Researcher: The target is a DUF4252 domain-containing protein from Prevotellaceae: MKPRFILSMLLMMVVTAASAQSANLKVSQVFNGKVVPMERMVVTKVKGRALSKYGLNYYRSARFVANRRERSQCIEAVEQDMRADKHTSSVQKRSEKRTSIAFKLKQQGDNNRYVSLVCTKEANNQYAITVIYMEGPVKSLSELNKLINK

The starting nanobody, numbered sequentially along its chain, is: EVQLVESGGGLVQPGGSLTLSCAASGFTFSLYAMAWYRQAPGKKRELVAGIDNKGDPLYMDSVKGRFTISRDNAKNSVYLQMNSLRAEDTAVYYCATSKNDGNIIGVLGASVDLWGQGTLVTVSS

This is the structural model for those sequences.
């Protein structure tokens, strides 16, 4: 077998192994600018020890103002991720002015994974939206909320 | 009445240094986490560094080792010391907080609801 053929197979394996744990989630469409362009978002990505007192080692968020169509796309992406796993625990609150969704994903690997969406109706039929993805050893959504909200 | 006012931006050569300041007013500064964000044209506004109400800092990987965030509660101010500046550090820098939380989570995007007007930093090669 030629050396070039072996190297090509190894590159495919490395690329596959490098996929992010959140890469298959529909919510990644929001973080990657598929719902709202990147320049309209406030984004945060944090890794490491600064998060450890919250039982987290990874945090990613996007905050933006959306129109009705963009809001629907964002909520649908989050809801698809929530529905994809029957073992997901969740908390939802919905009113005329506010939608909140938070859930724990089915465990894959050593870290627990959490998704949160908050959507608040603003003036002029606009919506302030924050989407959060988190990973860490924190055991439950209830404990995570206690550590974040104190 | 509630304000964040940044200052200290300017033009600097690669490898140079610059100190940004942010003066806060209209709230009890010592209770809340503070952060610096930046935004280059056409790009997302992104976290650079944060500091909780106890003074514990957090840095993004792109600036760790080069930037130092600090706060002075007596002066209601937060600072960003920027060393070893690079062309990719060129951006408008924003001071940020939420008036709800003293921990670092309060200045990670989800809770930020108060921004300064920004100060431009240009690193010219």
């Amino acid at each position: 077998m030629k050396p070039r053929f072996i190297l090509s197979m190894l590159l495919m394996m490395v690329v596959t192994a490098a996929s992010a744990q959140s890469a298959n989630l529909k919510v990644s469409q929001v973080f990657n600018g598929k719902v709202v362009p990147m320049e309209r978002m406030v984004v945060t990505k944090v890794k490491g020890r600064a998060l450890s007192k919250y039982g987290l080692n990874y945090y990613r968020s996007a905050r933006f103002v959306a129109n009705r169509r963009e809001r629907s796309q964002c909520i649908e992406a989050v809801e698809q991720d929530m529905r994809a796993d029957k073992h997901t625990s969740s908390v939802q609150k919905r009113s005329e002015k506010r939608t909140s969704i938070a859930f724990k994903l089915k465990q894959q690997g050593d870290n627990n994974r959490y998704v949160s969406l908050v959507c608040t109706k603003e003036a002029n039929n606009q919506y302030a939206i924050t989407v959060i993805y988190m990973e860490g050893p924190v055991k439950s959504l209830s404990e995570l909320n206690k550590l974040i909200n104190k | 009445e509630v304000q964040l006012v940044e200052s200290g931006g300017g033009l600097v050569q690669p490898g140079g240094s610059l100190t940004l300041s942010c003066a806060a007013s209209g709230f009890t500064f010592s209770l809340y986490a503070m952060a610096w964000y930046r935004q280059a044209p056409g790009k997302k506004r992104e976290l650079v560094a944060g500091i909780d109400n106890k003074g514990d800092p957090l840095y993004m990987d792109s600036v760790k080792g080069r930037f130092t965030i600090s706060r002075d509660n007596a002066k209601n101010s937060v600072y960003l010391q920027m060393n070893s500046l690079r062309a990719e550090d060129t951006a408008v820098y924003y001071c940020a907080t939420s008036k709800n939380d003293g921990n670092i989570i309060g200045v990670l995007g989800a809770s930020v609801d108060l921004w300064g007007q920004g100060t431009l930093v240009t690193v010219s090669s």

Modeller: All structures and binding outcomes here are computed, and none is measured.

Researcher: The first trial makes D101R and L108D in the binder's CDR3. How does it fare?

Modeller: It scores far below the start. D101 only grazes target I148, while L108 rests against target T44 and Y59. The variant has no reliable pose. Burying a charge at 108 could be costly, but the two changes are not separated.

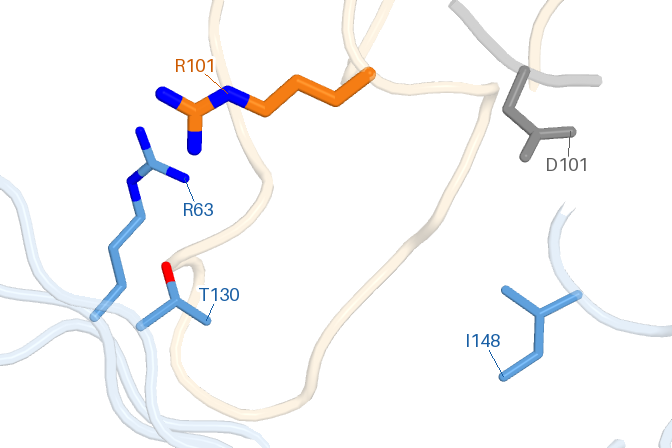
D101R overlaid on the earlier pose near target R63, T130 and I148, with the old side chain gray, the new one orange and target residues blue. Dashes in these pictures mark polar contacts in a single prediction; the text counts only contacts that most of the models share.

Researcher: What about L108S alone?

Modeller: Predicted affinity is much lower. The variant cannot be placed with confidence, but serine is probably too small to replace leucine against target T44 and Y59.

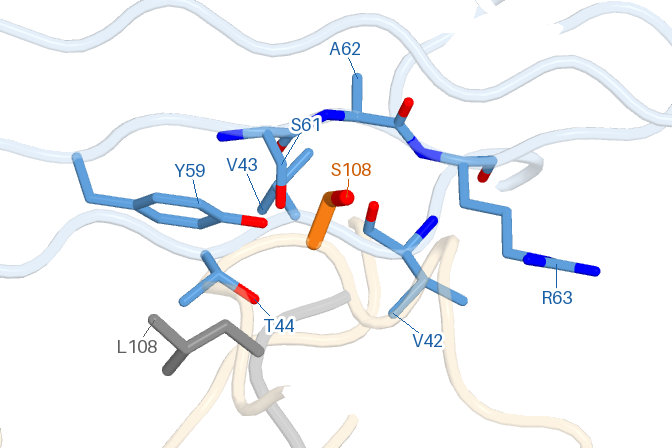
L108S on the earlier pose, near target T44, Y59 and S61.

Researcher: And A110V with S111I, further along CDR3?

Modeller: The calculation disfavors the pair. A110 touches target I132 and makes a backbone hydrogen bond to target R63, which S111 brushes. Branched side chains may crowd this spot, though there is no dependable pose to show it.

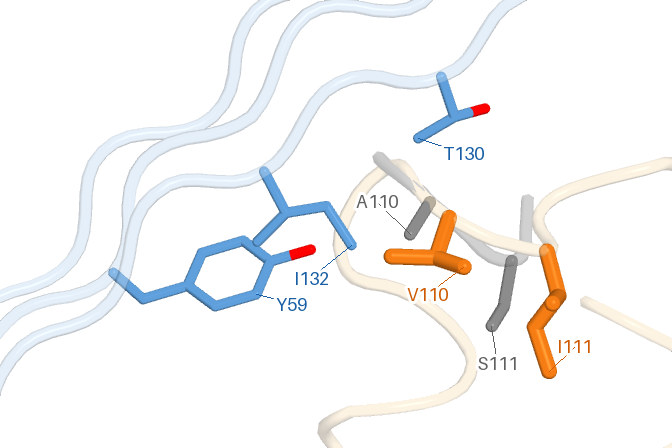
A110V and S111I with target Y59, T130 and I132.

Researcher: What if L58A, in CDR2, accompanies L108S?

Modeller: That is expected to be a much weaker binder. L58 lies against target V46 and A50, so both changes shorten hydrophobic side chains at the interface. The pose is uncertain, and since L108S is already very damaging alone, the effect of L58A is unclear.

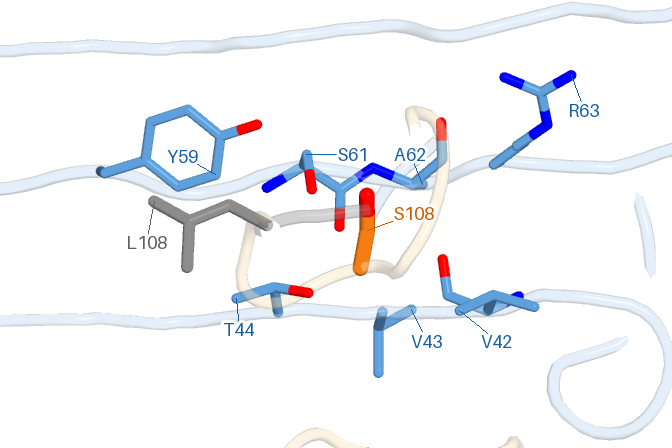
L108S superimposed on the earlier pose beside target T44, Y59 and R63.

Researcher: And L58A with L108N?

Modeller: It also scores far below the start, with no trustworthy pose. Asparagine is close to leucine in size, but its polar amide may be a poor substitute against target T44 and Y59. L58A could contribute too.

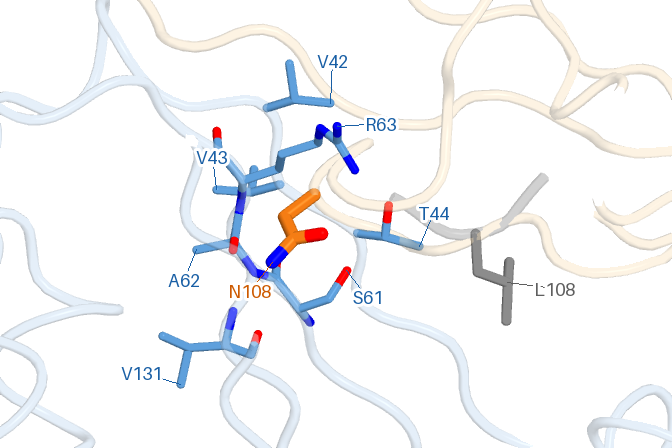
L108N on the earlier pose, near target V42, T44 and S61.

Researcher: How do D52Y and D56W do in CDR2?

Modeller: Predicted affinity is lower, so the start remains the baseline. D52 forms a salt bridge with target K53, and D56 sits at that lysine's edge. The new geometry is unresolved, but neutral aromatics presumably sacrifice the charge attraction.

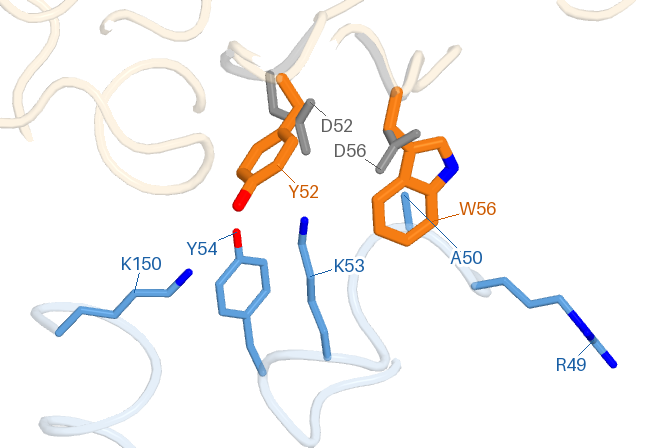
D52Y and D56W overlaid on the earlier pose near target A50, K53 and Y54.

Researcher: What comes of L58I with L108T?

Modeller: The pair is strongly favored by the calculation and becomes the baseline. I58 still meets target V46 and A50. T108 keeps the packing against target T44 and Y59 and adds a hydrogen bond to Y59, plausibly because threonine offers a methyl group as well as serine's hydroxyl. Elsewhere, binder D61 gains a salt bridge to target K47, while binder M60 leaves target V46. Neither change can be credited alone.

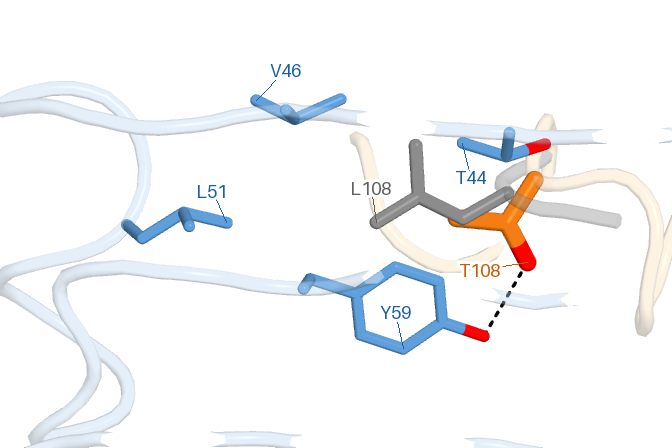
L108T among target T44, V46, L51 and Y59.

Researcher: What does I105P do in that baseline's CDR3?

Modeller: It raises predicted affinity and is carried forward. I105 leans on target Y54, whereas proline has no steady contact, and binder I104 loses Y54 too. In exchange, binder K64, N103 and G106 gain hydrogen bonds to target K47, I148 and T44, respectively. Proline's restricted backbone may favor a different loop shape.

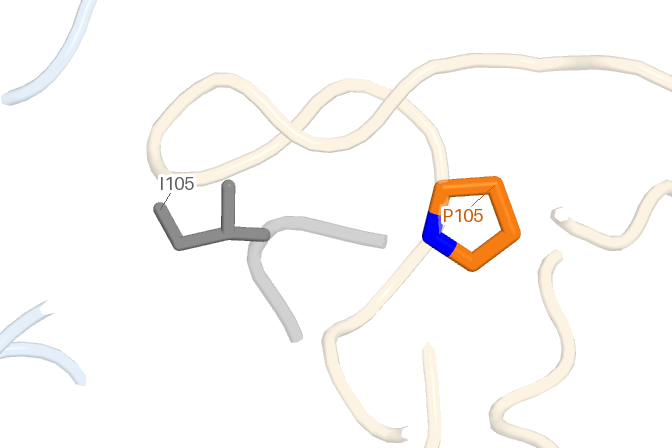
I105P, with the old binder laid onto the new pose.

Researcher: Suppose D56Q comes with I58L.

Modeller: The variant scores far below the baseline. D56 now forms a salt bridge with target K53, which glutamine loses, while either residue at 58 contacts target V46 and A50. The lost charge is a likely cause, but leucine may also fit less well.

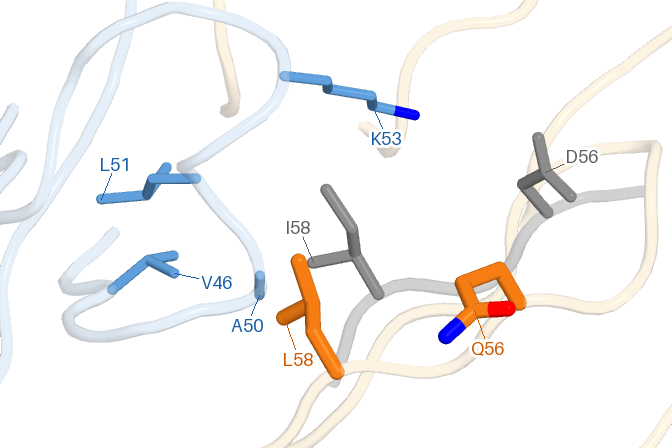
I58L and D56Q with target V46, A50, L51 and K53.

Researcher: How about G109I in CDR3?

Modeller: It is expected to be a far weaker binder. Glycine's backbone hydrogen bond to target Y59 disappears, and isoleucine finds no stable partner. Framework contacts with target M38 and K47 are also lost, suggesting a disturbance beyond the loop.

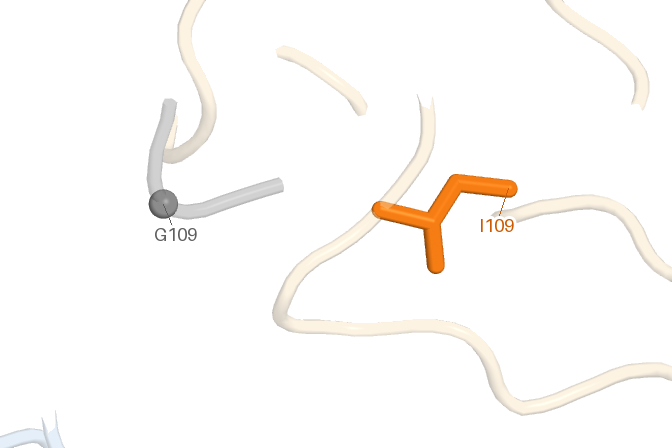
G109I, with the old binder superimposed on the new pose.

Researcher: And S111L?

Modeller: The calculation strongly disfavors it. Serine only skims target R63, and leucine gains packing against target T130. However, binder N103, G106 and T108 lose hydrogen bonds to target I148, T44 and Y59, respectively. Accommodating the larger side chain seems to displace the loop.

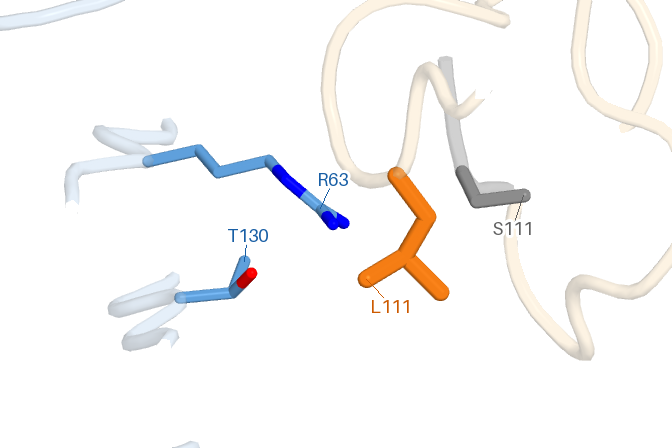
S111L beside target R63 and T130.

Researcher: What happens with D56Y by itself?

Modeller: Predicted affinity is much lower. No convincing pose emerges, but tyrosine cannot reproduce the salt bridge to target K53, which fits a preference for negative charge here.

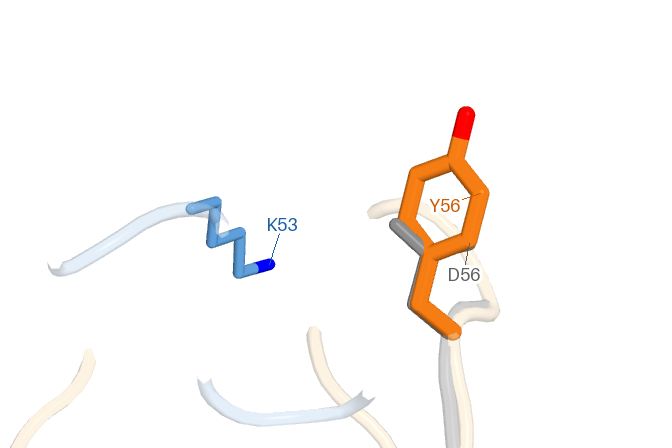
D56Y on the earlier pose beside target K53.

Researcher: How does D101R fare together with P105F?

Modeller: This trial scores above the baseline and replaces it. Neither old residue holds a steady target contact. R101 hydrogen-bonds to target N149 and the backbone of I148, while F105 nestles against target Y54, Y59 and I148. Binder N103 and I104 also regain packing on Y54, although some backbone hydrogen bonds elsewhere are lost. Arginine's reach and phenylalanine's hydrophobic ring may both help, in unknown shares.

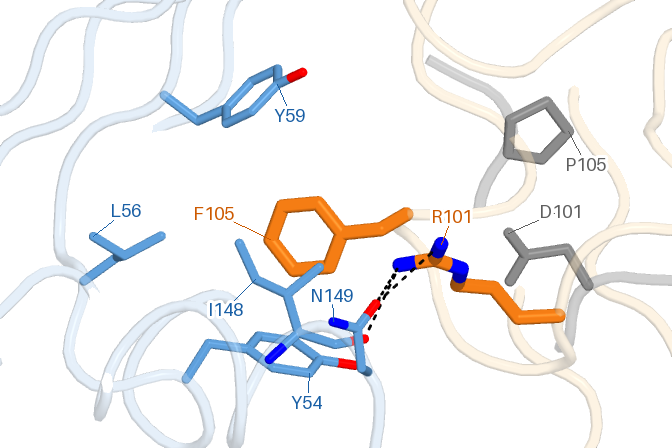
P105F and D101R near target Y54, Y59, I148 and N149, with the old binder laid onto the new pose.

Researcher: What about D56E with V112K?

Modeller: Predicted affinity is about the same, and the baseline stays. Glutamate keeps the charge but only grazes target K53, so charge may matter more than that particular salt bridge. In CDR3, position 112 trades a marginal contact with target R63 for one with target E122. The changes could also offset each other.

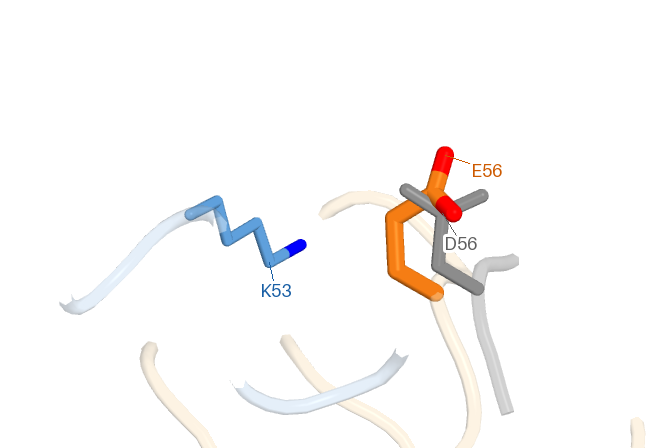
D56E beside target K53.

Researcher: And G109H?

Modeller: It scores below the baseline. Glycine's backbone hydrogen bond, now to target T44, gives way to a histidine hydrogen bond with target Y59 and packing against target I132 and I148. Binder T108 loses its side-chain bond to Y59 but gains backbone bonds. These contacts do not readily explain the decline.

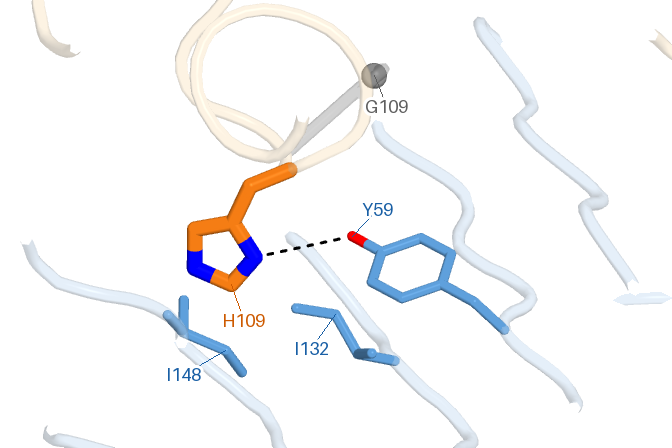
G109H near target Y59, I132 and I148, with the old binder on the new pose.

Researcher: What do R101Q and G109R give?

Modeller: A much weaker binder is expected, and its placement is uncertain. The changes put at risk R101's bonds to target I148 and N149, and G109's to target T44. Other replacements of this glycine also fare poorly, so the loop may need its small size or flexibility, though R101Q may share the blame.

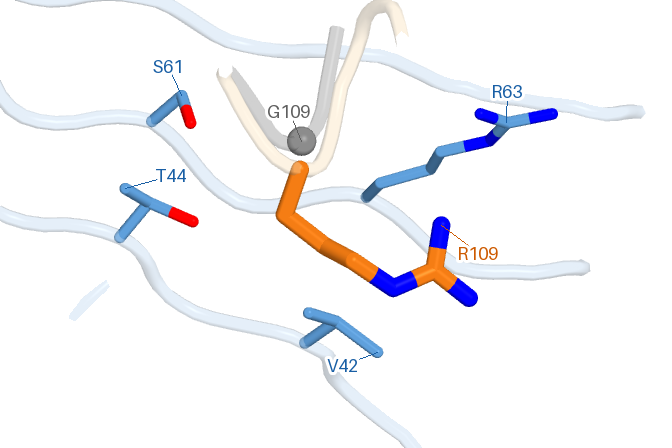
G109R with target V42, T44, S61 and R63.

Researcher: Which design ranks highest overall?

Modeller: The one carrying L58I, D101R, I105F and L108T, which scores far above the start and has a confidently predicted interface: EVQLVESGGGLVQPGGSLTLSCAASGFTFSLYAMAWYRQAPGKKRELVAGIDNKGDPIYMDSVKGRFTISRDNAKNSVYLQMNSLRAEDTAVYYCATSKNRGNIFGVTGASVDLWGQGTLVTVSS

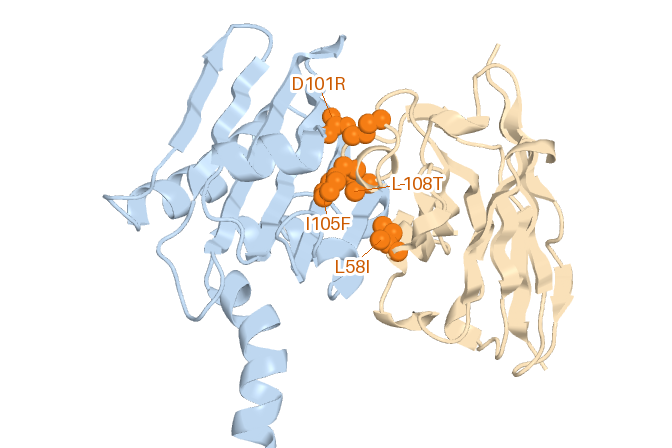
The whole final complex, target pale blue and binder pale orange, with side chains that differ from the start as orange spheres.

Researcher: So what does this target want from a binder?

Modeller: The predictions favor a framework lying along the target's M41 to K47 strand. Binder R45 and L47 pair with its backbone, Y37 and W115 cover target V42, and D61 pairs with target K47, though no trial varies these positions.

In CDR2, they favor acidic residues at 52 and 56 facing target K53, and a hydrophobic isoleucine at 58 against target V46. In CDR3, they favor arginine at 101 reaching target I148 and N149, phenylalanine at 105 against target Y54 and Y59, and threonine at 108 for both packing and hydrogen bonding. The evidence for I58, R101, F105 and T108 comes from paired changes.

They disfavor removing the CDR2 negative charges, replacing G109, and adding bulk around 110 and 111. Serine at 108 is strongly disfavored, as are the combinations carrying aspartate or asparagine there.